Editing an antibody Fv against a DUF4783 domain

A phenylalanine on a surface strand, with a tyrosine beside it and charged residues around it, marked the binding site on this target, a DUF4783 domain-containing protein from Bacteroidota. Every structure and binding effect described here was computed, and none was measured.

Target sequence: MHLIFSLMTAIALSIGVGEIPYAAIERGFETNNPSEIVKYGKEKILINVLGKEGAYSQSQAGLILKDFFTKNPGSKFDFYFKGKESSDGSFAIGNYASRGQEFRVTVHFKKLGSDYKIESLTIENS

Starting antibody Fv: VH: EVKLLESGGGLVQPGGSQKLSCAASGFTFSRHVMSWVRQAPGKGLEWIGEIAFDPGFANYTPSLKDKFIISRDNAKNTLYLQMSKVRSEDTALYYCARNRPRPIEYWGQGTTLTVSS VL: DIVMTQAAFSNPVTLGTSASISCRSSKSLVKSNGTTYLYWYLQKPGQSPQLLIYQASNRASGVPDRFSSSGSGTDFTLRISRVEAEDVGVYYCAQMLETPFTFGGGTKLEIK

Predicted complex (target, then binder):
């Protein structure tokens, strides 16, 4: 298995090749794992989950998402729109399916230093 | 029922400009990603691009990026395709499409642009 | 850009028999989560395209179960059991793993 991250490859990845963590966030939704999602957030994340709005810490946002997943368990999620990455950030839209109901998930990312952070996350009925 | 109706096609001279419209009804237009796809006579399908419901976020086929601008007016439930510097190879049937719940699942009937000298 | 390749024509088929339409992508369409971003469309004569298969294996709403899709990575096959006259048209594969989204050239299904 040659999945070796060379020093140059690791340096390029760690210098922020501008990678938005789409796969990790998708995995977080697919496994109903709030911590896998909110760890990519800013210190305060603008949240709107089915009308529950506010600016929350990562841990508070995690509790809101935990409540959402408890009420709406599912294993299917995909980002179906990904805006171009830029020095200012990006925008993405995904679909989360829970037992025949679908939710539109909208994420705004802001570039802070070498990383993209979730600035806002909205979940609404499709 | 979802309805998409393209308009604004017709005859245009090479080097000219044209703006196509797509009137949408039967769904919440302001919350849907929309696409343009074209089909030259006797040819296959070519994706032009897509636009999110925030008008500042659009993706394009790279070779068309400098010629075509996708825009939308959410208040009028209308999608637009602005074309400039058209050439004979831009002659095609232009389709408006909605991307959800399945990617590019709902299509209009198309409007024909003919580029001829 | 991901190139999608199809033959322009299928072998002609007899009504009631099976047909297969092949598609190849220049790059794997499988995402790290296991989802395959391959799609099939049918364009009947004089009509707009219609979605048949999404994410490689799922039939779109209203599509008969005689339509199925198989394949992995870069090689895909649409199978039509018990071909009917209404199945005549051009079948397009498409990838939606990354922009620009791209279509194959289309394969015309012909009846003997």
């Amino acid at each position: 298995m040659h999945l070796i991250f060379s020093l140059m490859t690791a340096i390029a990845l760690s210098i922020g090749v501008g990678e938005i963590p789409y796969a990790a966030i998708e995995r977080g939704f697919e496994t109903n794992n709030p911590s896998e999602i909110v760890k990519y957030g800013k210190e305060k994340i603008l949240i709107n989950v089915l009308g529950k709005e506010g600016a929350y810490s990562q841990s508070q946002a995690g509790l809101i998402l935990k409540d959402f997943f408890t009420k709406n368990p599912g294993s299917k999620f995909d980002f179906y729109f990904k805006g171009k990455e830029s020095s200012d950030g990006s925008f993405a839209i995904g679909n989360y399916a829970s037992r025949g109901q679908e939710f539109r998930v909208t994420v705004h990312f802001k570039k802070l230093g070498s990383d993209y952070k979730i600035e806002s996350l909205t979940i609404e009925n499709s | 029922e979802v309805k998409l109706l393209e308009s604004g096609g017709g005859l245009v001279q090479p080097g000219g400009s044209q703006k196509l419209s797509c009137a949408a009804s039967g769904f919440t237009f302001s919350r849907h990603v929309m696409s343009w796809v074209r089909q030259a006579p006797g040819k296959g399908l070519e994706w032009i691009g897509e636009i999110a419901f925030d008008p500042g976020f659009a993706n394009y086929t790279p070779s068309l990026k400098d010629k075509f601008i996708i825009s939308r007016d959410n208040a009028k439930n209308t999608l637009y395709l602005q074309m400039s510097k058209v050439r004979s190879e831009d002659t095609a049937l232009y389709y408006c499409a909605r991307n959800r719940p399945r990617p590019i699942e709902y299509w209009g009937q198309g409007t024909t642009l003919t580029v001829s000298s | 850009d991901i190139v999608m390749t199809q033959a322009a024509f299928s072998n002609p088929v007899t009504l009631g028999t099976s047909a297969s339409i092949s598609c190849r992508s220049s790059k794997s369409l499988v995402k790290s989560n296991g989802t395959t971003y391959l799609y099939w469309y049918l364009q009947k004569p004089g009509q707009s395209p219609q979605l048949l298969i999404y994410q490689a294996s799922n039939r779109a709403s209203g599509v008969p179960d005689r339509f199925s899709s198989s394949g992995s990575g870069t090689d895909f096959t649409l199978r039509i059991s018990r071909v009917e006259a209404e199945d005549v048209g051009v079948y397009y594969c498409a990838q939606m793993l990354e922009t620009p989204f791209t279509f194959g050239g289309g394969t015309k299904l012909e009846i003997k």

Numbering runs sequentially along each chain. Binder residues are labelled heavy-chain or light-chain, and all others belong to the target. At the start, heavy-chain Val33, Glu50, Ala52 and Phe57 surrounded the site's phenylalanine, Phe81, while light-chain Lys31 and Asn33 reached Glu26 and Glu30 on a helix. Each variant was built on and compared with the reference, the best design up to that point.

The first edit was heavy-chain p.Pro101His, in CDR-H3, where the proline only grazed Glu102. Per the model, it probably boosted affinity, and the variant became the reference. The histidine lay against Tyr80 and Asn95, displacing heavy-chain Arg100 from them, and hydrogen-bonded to Asn95. Heavy-chain Arg102 gained a salt bridge to Asp78 and a hydrogen bond to the Phe79 backbone. A polar ring seemed to suit this patch, and removing the proline may also have let the loop resettle.

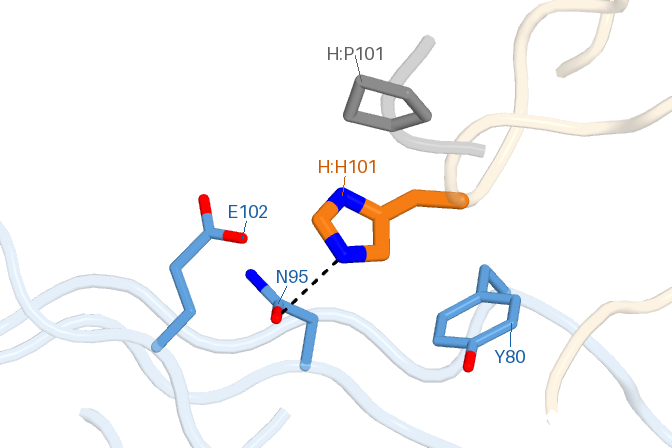
Heavy-chain p.Pro101His near Tyr80, Asn95 and Glu102, with the old binder laid onto the new pose, the old side chain gray, the new one orange and target residues blue. Each close-up shows one of several predicted models, with close polar atoms joined by dashes; the text goes by what most predictions agree on, which may be fewer bonds.

Heavy-chain p.Arg31His and p.Arg102Asn came together. The former arginine rested on the like-charged Arg104 and bonded to the Asn125 backbone, while the latter engaged Asp78, Phe79 and Tyr80. After these edits, the binder was predicted to bind more loosely. The histidine still touched Arg104, but the asparagine kept only a hydrogen bond to Asp78. Losing the salt bridge was a plausible cause, though neither edit was isolated.

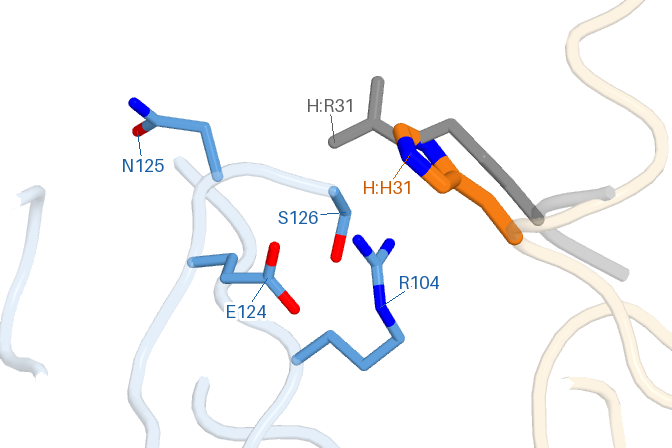
Heavy-chain p.Arg31His beside Arg104, Glu124, Asn125 and Ser126.

Heavy-chain p.Ala52Thr enlarged a CDR-H2 residue that sat against Phe81. Under this edit, predicted affinity moved sharply downward. The complex could not be modelled with confidence, so no new contacts could be read. A branched side chain may simply have had no room beside the ring.

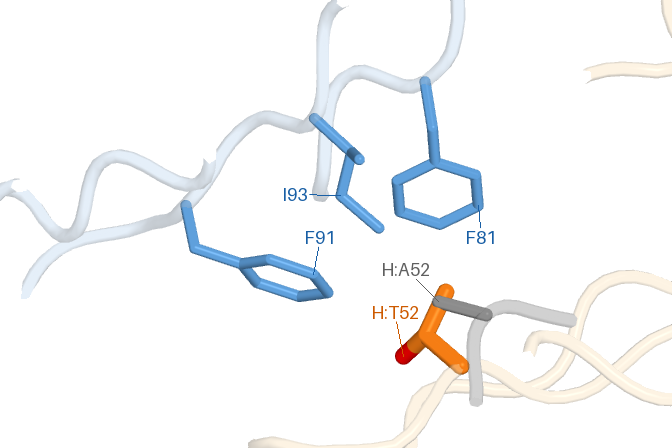
Heavy-chain p.Ala52Thr with Phe81, Phe91 and Ile93.

The next variant combined heavy-chain p.Phe53Tyr, at a CDR-H2 ring touching Ile93 and Arg104, with light-chain p.Thr99Leu, at a CDR-L3 position without lasting target contact. The result was a predicted affinity gain, and both edits entered the reference. The tyrosine stayed on Ile93 and hydrogen-bonded to Arg104. Heavy-chain Pro55 now reached Glu85, and heavy-chain Phe57 reached Gly83 and Lys84. Since the leucine also made no lasting contact, the added hydroxyl was the easier explanation, but the credit could not be divided.

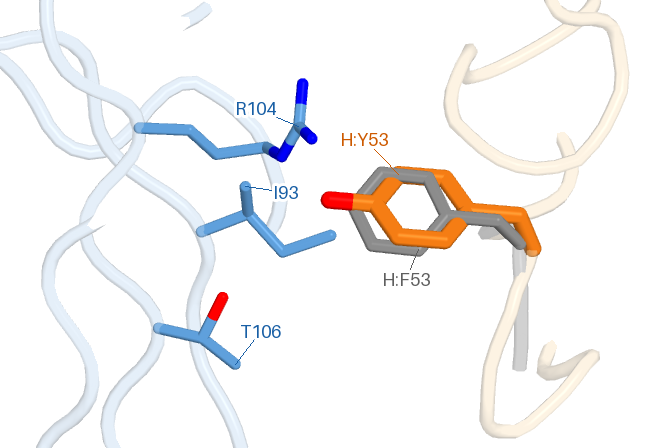
Heavy-chain p.Phe53Tyr with Ile93, Arg104 and Thr106.

Heavy-chain p.Asn59Trp replaced a CDR-H2 residue hydrogen-bonded to the Lys82 backbone. This variant was expected to bind less avidly than the reference. Tryptophan kept a bond to that backbone and added packing against Phe81 and Lys84, but neighbouring loop residues lost their contacts with Arg104, Glu85 and Gly83. Its bulk probably unseated the rest of the loop.

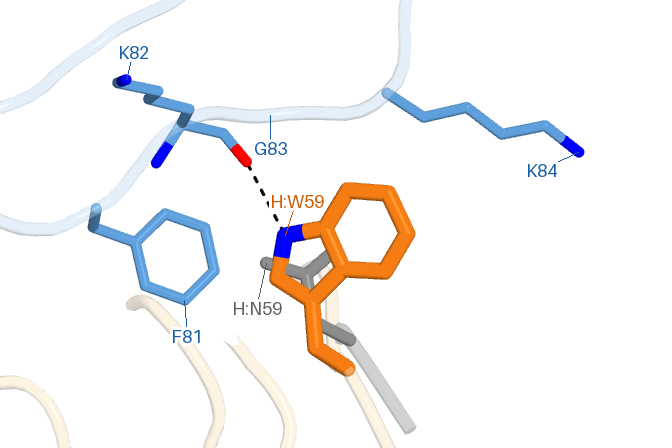
Heavy-chain p.Asn59Trp alongside Phe81, Lys82, Gly83 and Lys84.

Heavy-chain p.Pro55Ala and p.Arg102Gly trimmed a proline resting on Glu85 and Phe91 and the arginine that engaged Asp78, Phe79 and Tyr80. Per the model, the pair probably lowered affinity greatly. Alanine made no steady contact, and glycine merely brushed Tyr80. Lost packing, lost charge pairing and floppier loops could all have contributed.

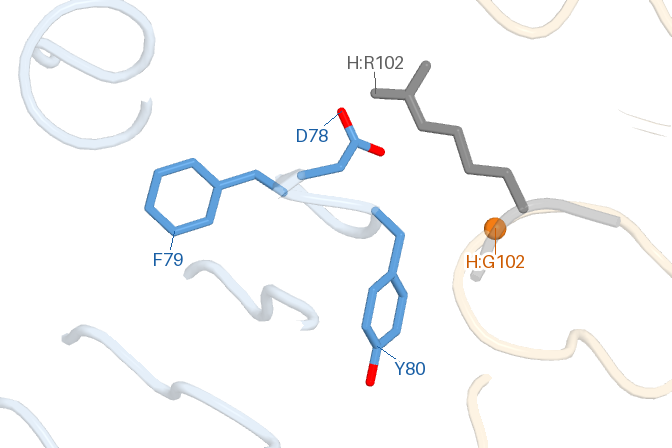
Heavy-chain p.Arg102Gly opposite Asp78, Phe79 and Tyr80.

Heavy-chain p.Val33Ala shortened a CDR-H1 residue lying on Tyr80 and Phe81. It was paired with light-chain p.Lys31Tyr, at a CDR-L1 lysine salt-bridged to Glu26 and Asp78. After these edits, the binder was expected to bind far more loosely. No reliable pose emerged, leaving the contacts unknown. Either reduced hydrophobic cover or the missing charge might have been responsible.

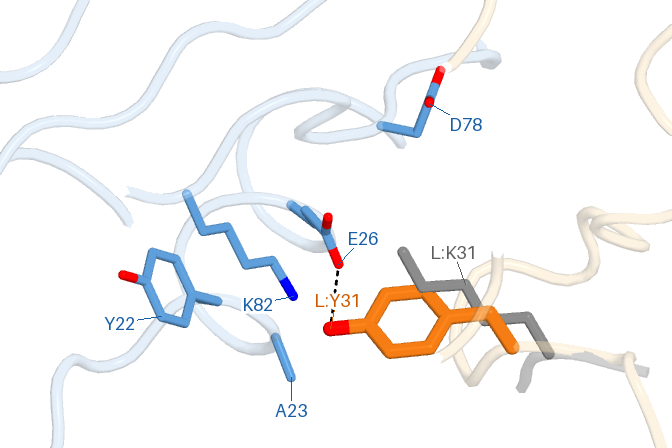
Light-chain p.Lys31Tyr among Tyr22, Ala23, Glu26, Asp78 and Lys82.

Heavy-chain p.Ile51Leu and p.Phe57Ser altered an isoleucine that scarcely met Phe81 and a ring spanning Phe81, Gly83, Lys84 and Phe91. Under these edits, computed affinity fell steeply. The leucine made no lasting contact, and the serine touched only Phe81 and Phe91. Loss of the ring's broad footprint was the likelier cause, although the edits were not separated.

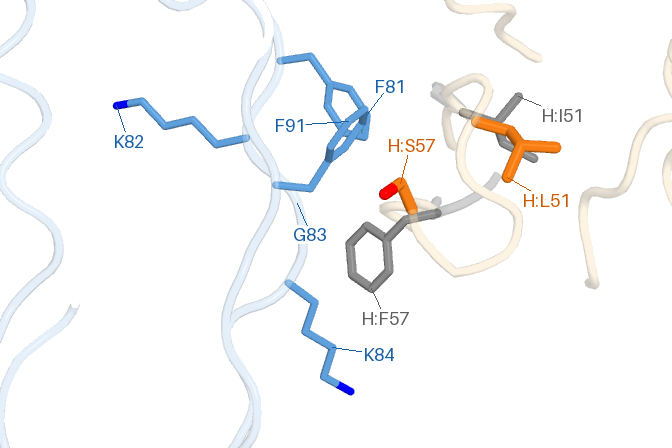
Heavy-chain p.Phe57Ser and p.Ile51Leu near Phe81, Lys82, Gly83, Lys84 and Phe91.

Heavy-chain p.Phe57Leu put an aliphatic side chain in place of that same ring, which lay across Phe81, Gly83, Lys84 and Phe91. The prediction was a large affinity loss. Leucine retained Phe81 and Phe91 but missed Gly83 and Lys84, and heavy-chain Pro55 left Glu85. Hydrophobicity alone was apparently insufficient without the right shape.

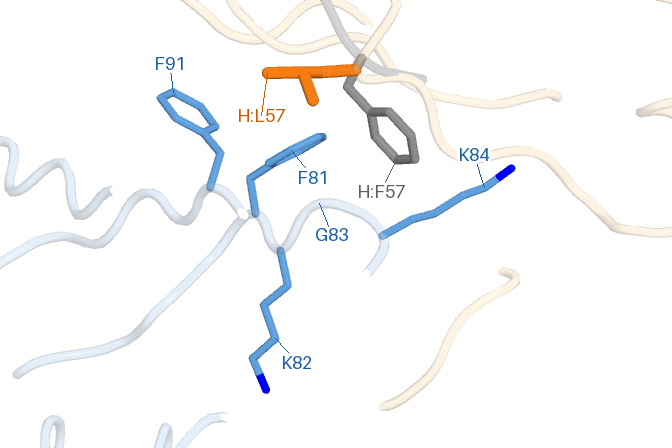
Heavy-chain p.Phe57Leu with Phe81, Lys82, Gly83, Lys84 and Phe91.

Light-chain p.Asn33Asp changed the CDR-L1 amide that hydrogen-bonded to Glu30. The variant was predicted to bind far less avidly than the reference. Aspartate placed a negative charge beside Glu30, and light-chain Tyr37 lost its hydrogen bond to Asp78. Although similar in size, the new residue had presumably exchanged hydrogen-bond donation for repulsion.

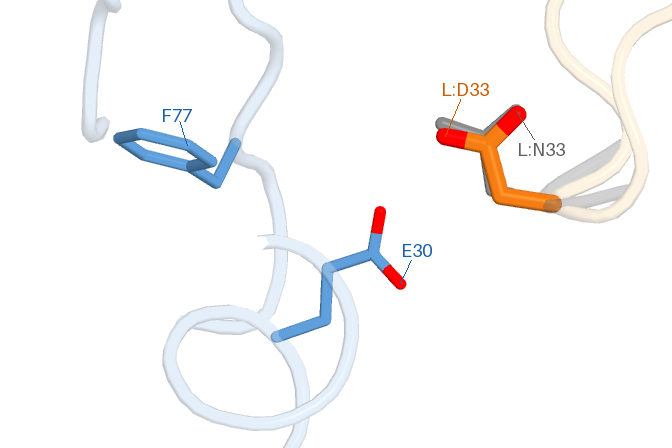
Light-chain p.Asn33Asp near Glu30 and Phe77.

Light-chain p.Asn33Tyr gave the same partner of Glu30 an aromatic ring. Per the model, this probably reduced affinity by a wide margin. Tyrosine leaned on Arg27 and Glu30 without the original hydrogen bond. Together with the aspartate result, this suggested a need for a compact, neutral donor.

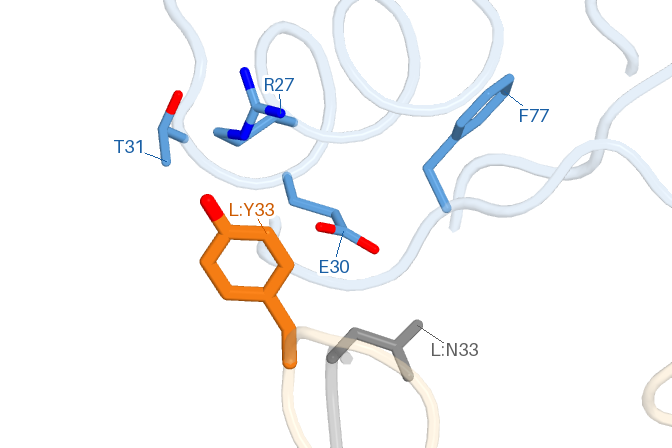
Light-chain p.Asn33Tyr beside Arg27, Glu30, Thr31 and Phe77.

Light-chain p.Lys31Ser was then combined with light-chain p.Asn33Tyr, changing the partner of Glu26 and Asp78 along with that of Glu30. After both edits, modelled binding was much looser. The pose shifted and the serine made no steady contact, while the tyrosine spread along the helix, hydrogen-bonding to Arg27 and the backbones of Ala23 and Ala24. These contacts apparently could not replace the original polar pairings. The serine's own effect remained unclear, since the tyrosine alone had already been costly.

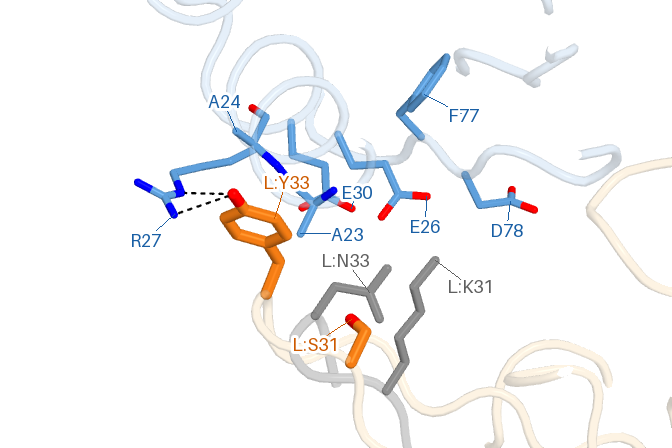
Light-chain p.Asn33Tyr and p.Lys31Ser with Ala23, Ala24, Glu26, Arg27, Glu30, Phe77 and Asp78.

Heavy-chain p.Phe57Thr introduced a small, branched residue where the ring covered Phe81, Gly83, Lys84 and Phe91. Under this edit, predicted affinity dropped markedly. Threonine reached only Phe81, and heavy-chain Pro55 again lost Glu85. It probably could not fill the space the ring had occupied.

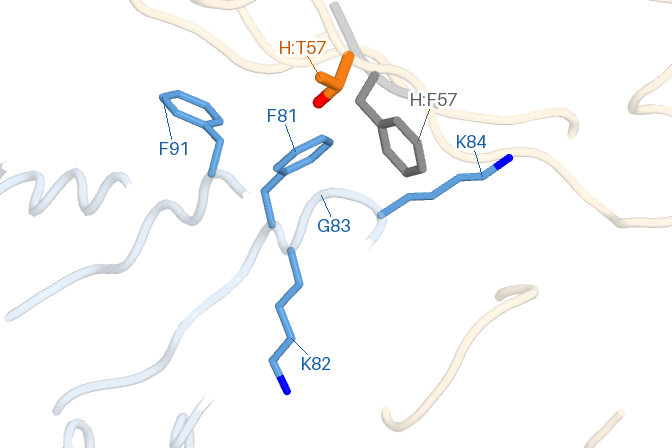
Heavy-chain p.Phe57Thr facing Phe81, Lys82, Gly83, Lys84 and Phe91.

Light-chain p.Lys31Tyr was tested alone, at the lysine bridging Glu26 and Asp78. The computed result was a large loss of affinity. Tyrosine touched and hydrogen-bonded to Glu26, but the pose moved, and heavy-chain hydrogen bonds to Arg104 and Asn95 disappeared. A neutral donor seemed a poor substitute for a positive charge between acidic residues. This edit could therefore account for the earlier result with heavy-chain p.Val33Ala, whose own effect stayed unknown.

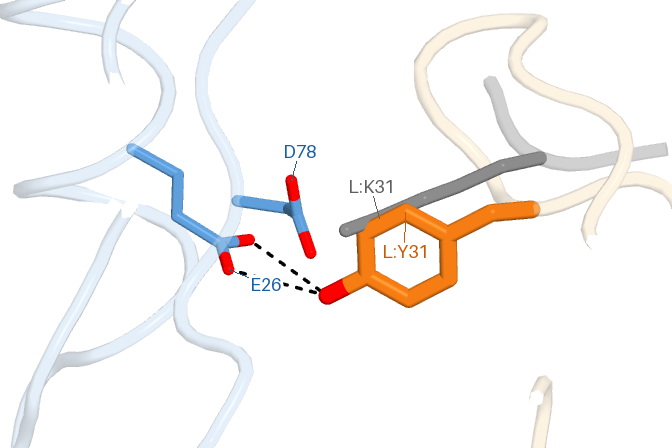
Light-chain p.Lys31Tyr near Glu26 and Asp78.

Heavy-chain p.Tyr53Lys replaced the ring that touched Ile93 and hydrogen-bonded to Arg104. This variant was expected to bind much less avidly than the reference. Its pose was too uncertain to interpret. In chemical terms, lysine would have removed the aromatic surface and brought a positive charge close to Arg104.

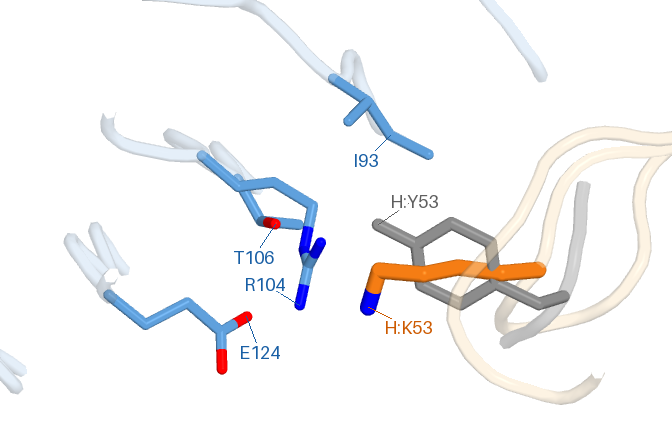
Heavy-chain p.Tyr53Lys, laid onto the earlier design's pose, with Ile93, Arg104, Thr106 and Glu124.

Heavy-chain p.Phe57Tyr added a hydroxyl to the ring contacting Phe81, Gly83, Lys84 and Phe91. Per the model, it probably lowered affinity severely. Tyrosine kept Phe81 and Phe91 but lost Gly83 and Lys84, and heavy-chain Tyr53 switched its hydrogen bond from Arg104 to Thr106. Every replacement at this position had lost Gly83 and Lys84, suggesting a fit specific to phenylalanine, with no allowance even for a hydroxyl.

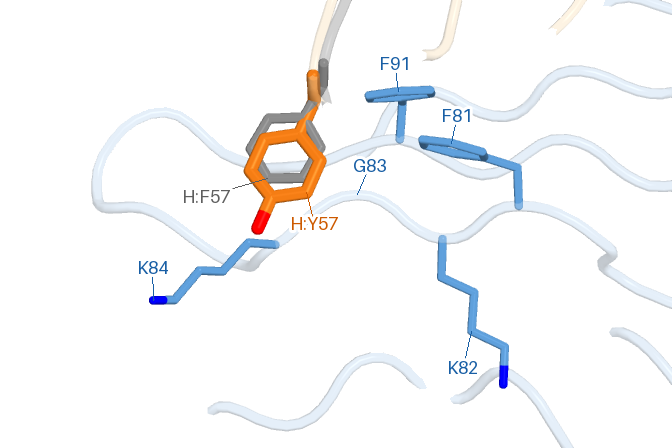
Heavy-chain p.Phe57Tyr against Phe81, Lys82, Gly83, Lys84 and Phe91.

Heavy-chain p.Arg100Tyr, at an arginine now salt-bridged to Glu102, was paired with light-chain p.Tyr37Phe, at a tyrosine that touched and hydrogen-bonded to Asp78. After these edits, the binder was predicted to bind far more loosely. The new tyrosine hydrogen-bonded to Glu102, the phenylalanine only packed against Asp78, and heavy-chain Arg102 lost its salt bridge there. Weaker pairing with both acidic residues was a likely reason, though neither edit could be singled out.

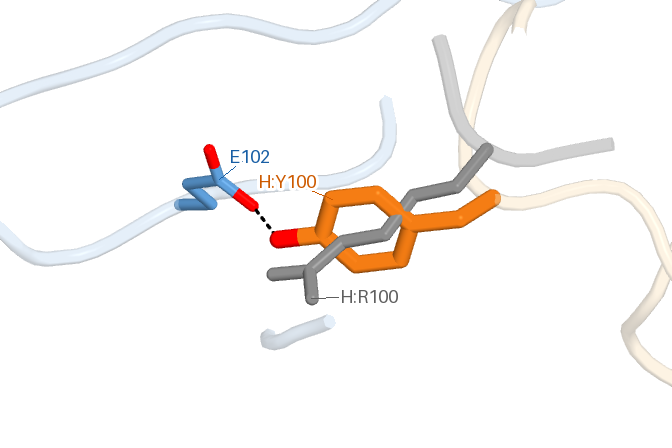
Heavy-chain p.Arg100Tyr next to Glu102.

The best design overall carried heavy-chain p.Pro101His and p.Phe53Tyr with light-chain p.Thr99Leu. Its predicted binding was far better than that of the starting Fv, and its interface was modelled with confidence.

Final antibody Fv: VH: EVKLLESGGGLVQPGGSQKLSCAASGFTFSRHVMSWVRQAPGKGLEWIGEIAYDPGFANYTPSLKDKFIISRDNAKNTLYLQMSKVRSEDTALYYCARNRHRPIEYWGQGTTLTVSS VL: DIVMTQAAFSNPVTLGTSASISCRSSKSLVKSNGTTYLYWYLQKPGQSPQLLIYQASNRASGVPDRFSSSGSGTDFTLRISRVEAEDVGVYYCAQMLELPFTFGGGTKLEIK

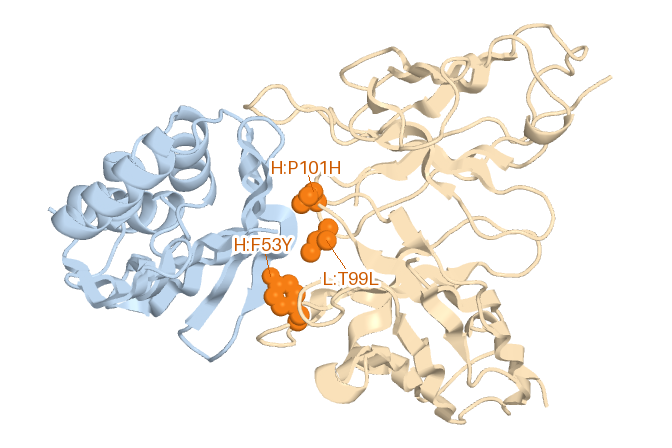
The whole final complex, with the target pale blue, the binder pale orange and side chains that differ from the start shown as orange spheres.

The predictions favored a close-fitting, largely nonpolar cover over Phe81 and Phe91, with phenylalanine at heavy-chain 57, a small alanine at heavy-chain 52 and a compact asparagine at heavy-chain 59 for the Lys82 backbone. Heavy-chain Val33 and Pro55 completed this cover, although neither was tested alone. Nearby, the model preferred rings able to hydrogen-bond: histidine at heavy-chain 101 for Tyr80 and Asn95 and, with less certainty, tyrosine at heavy-chain 53 for Ile93 and Arg104.

At the acidic residues, the predictions favored positive charges and hydrogen-bond donors. The evidence was clearest for light-chain Lys31 between Glu26 and Asp78 and light-chain Asn33 at Glu30. Paired edits also supported keeping heavy-chain Arg102 and light-chain Tyr37 at Asp78, and heavy-chain Arg100 at Glu102. The modelled results argued against crowding Phe81, placing an acid beside Glu30, putting lysine at heavy-chain 53 near Arg104, or trading salt bridges and well-placed hydrogen bonds for extra bulk.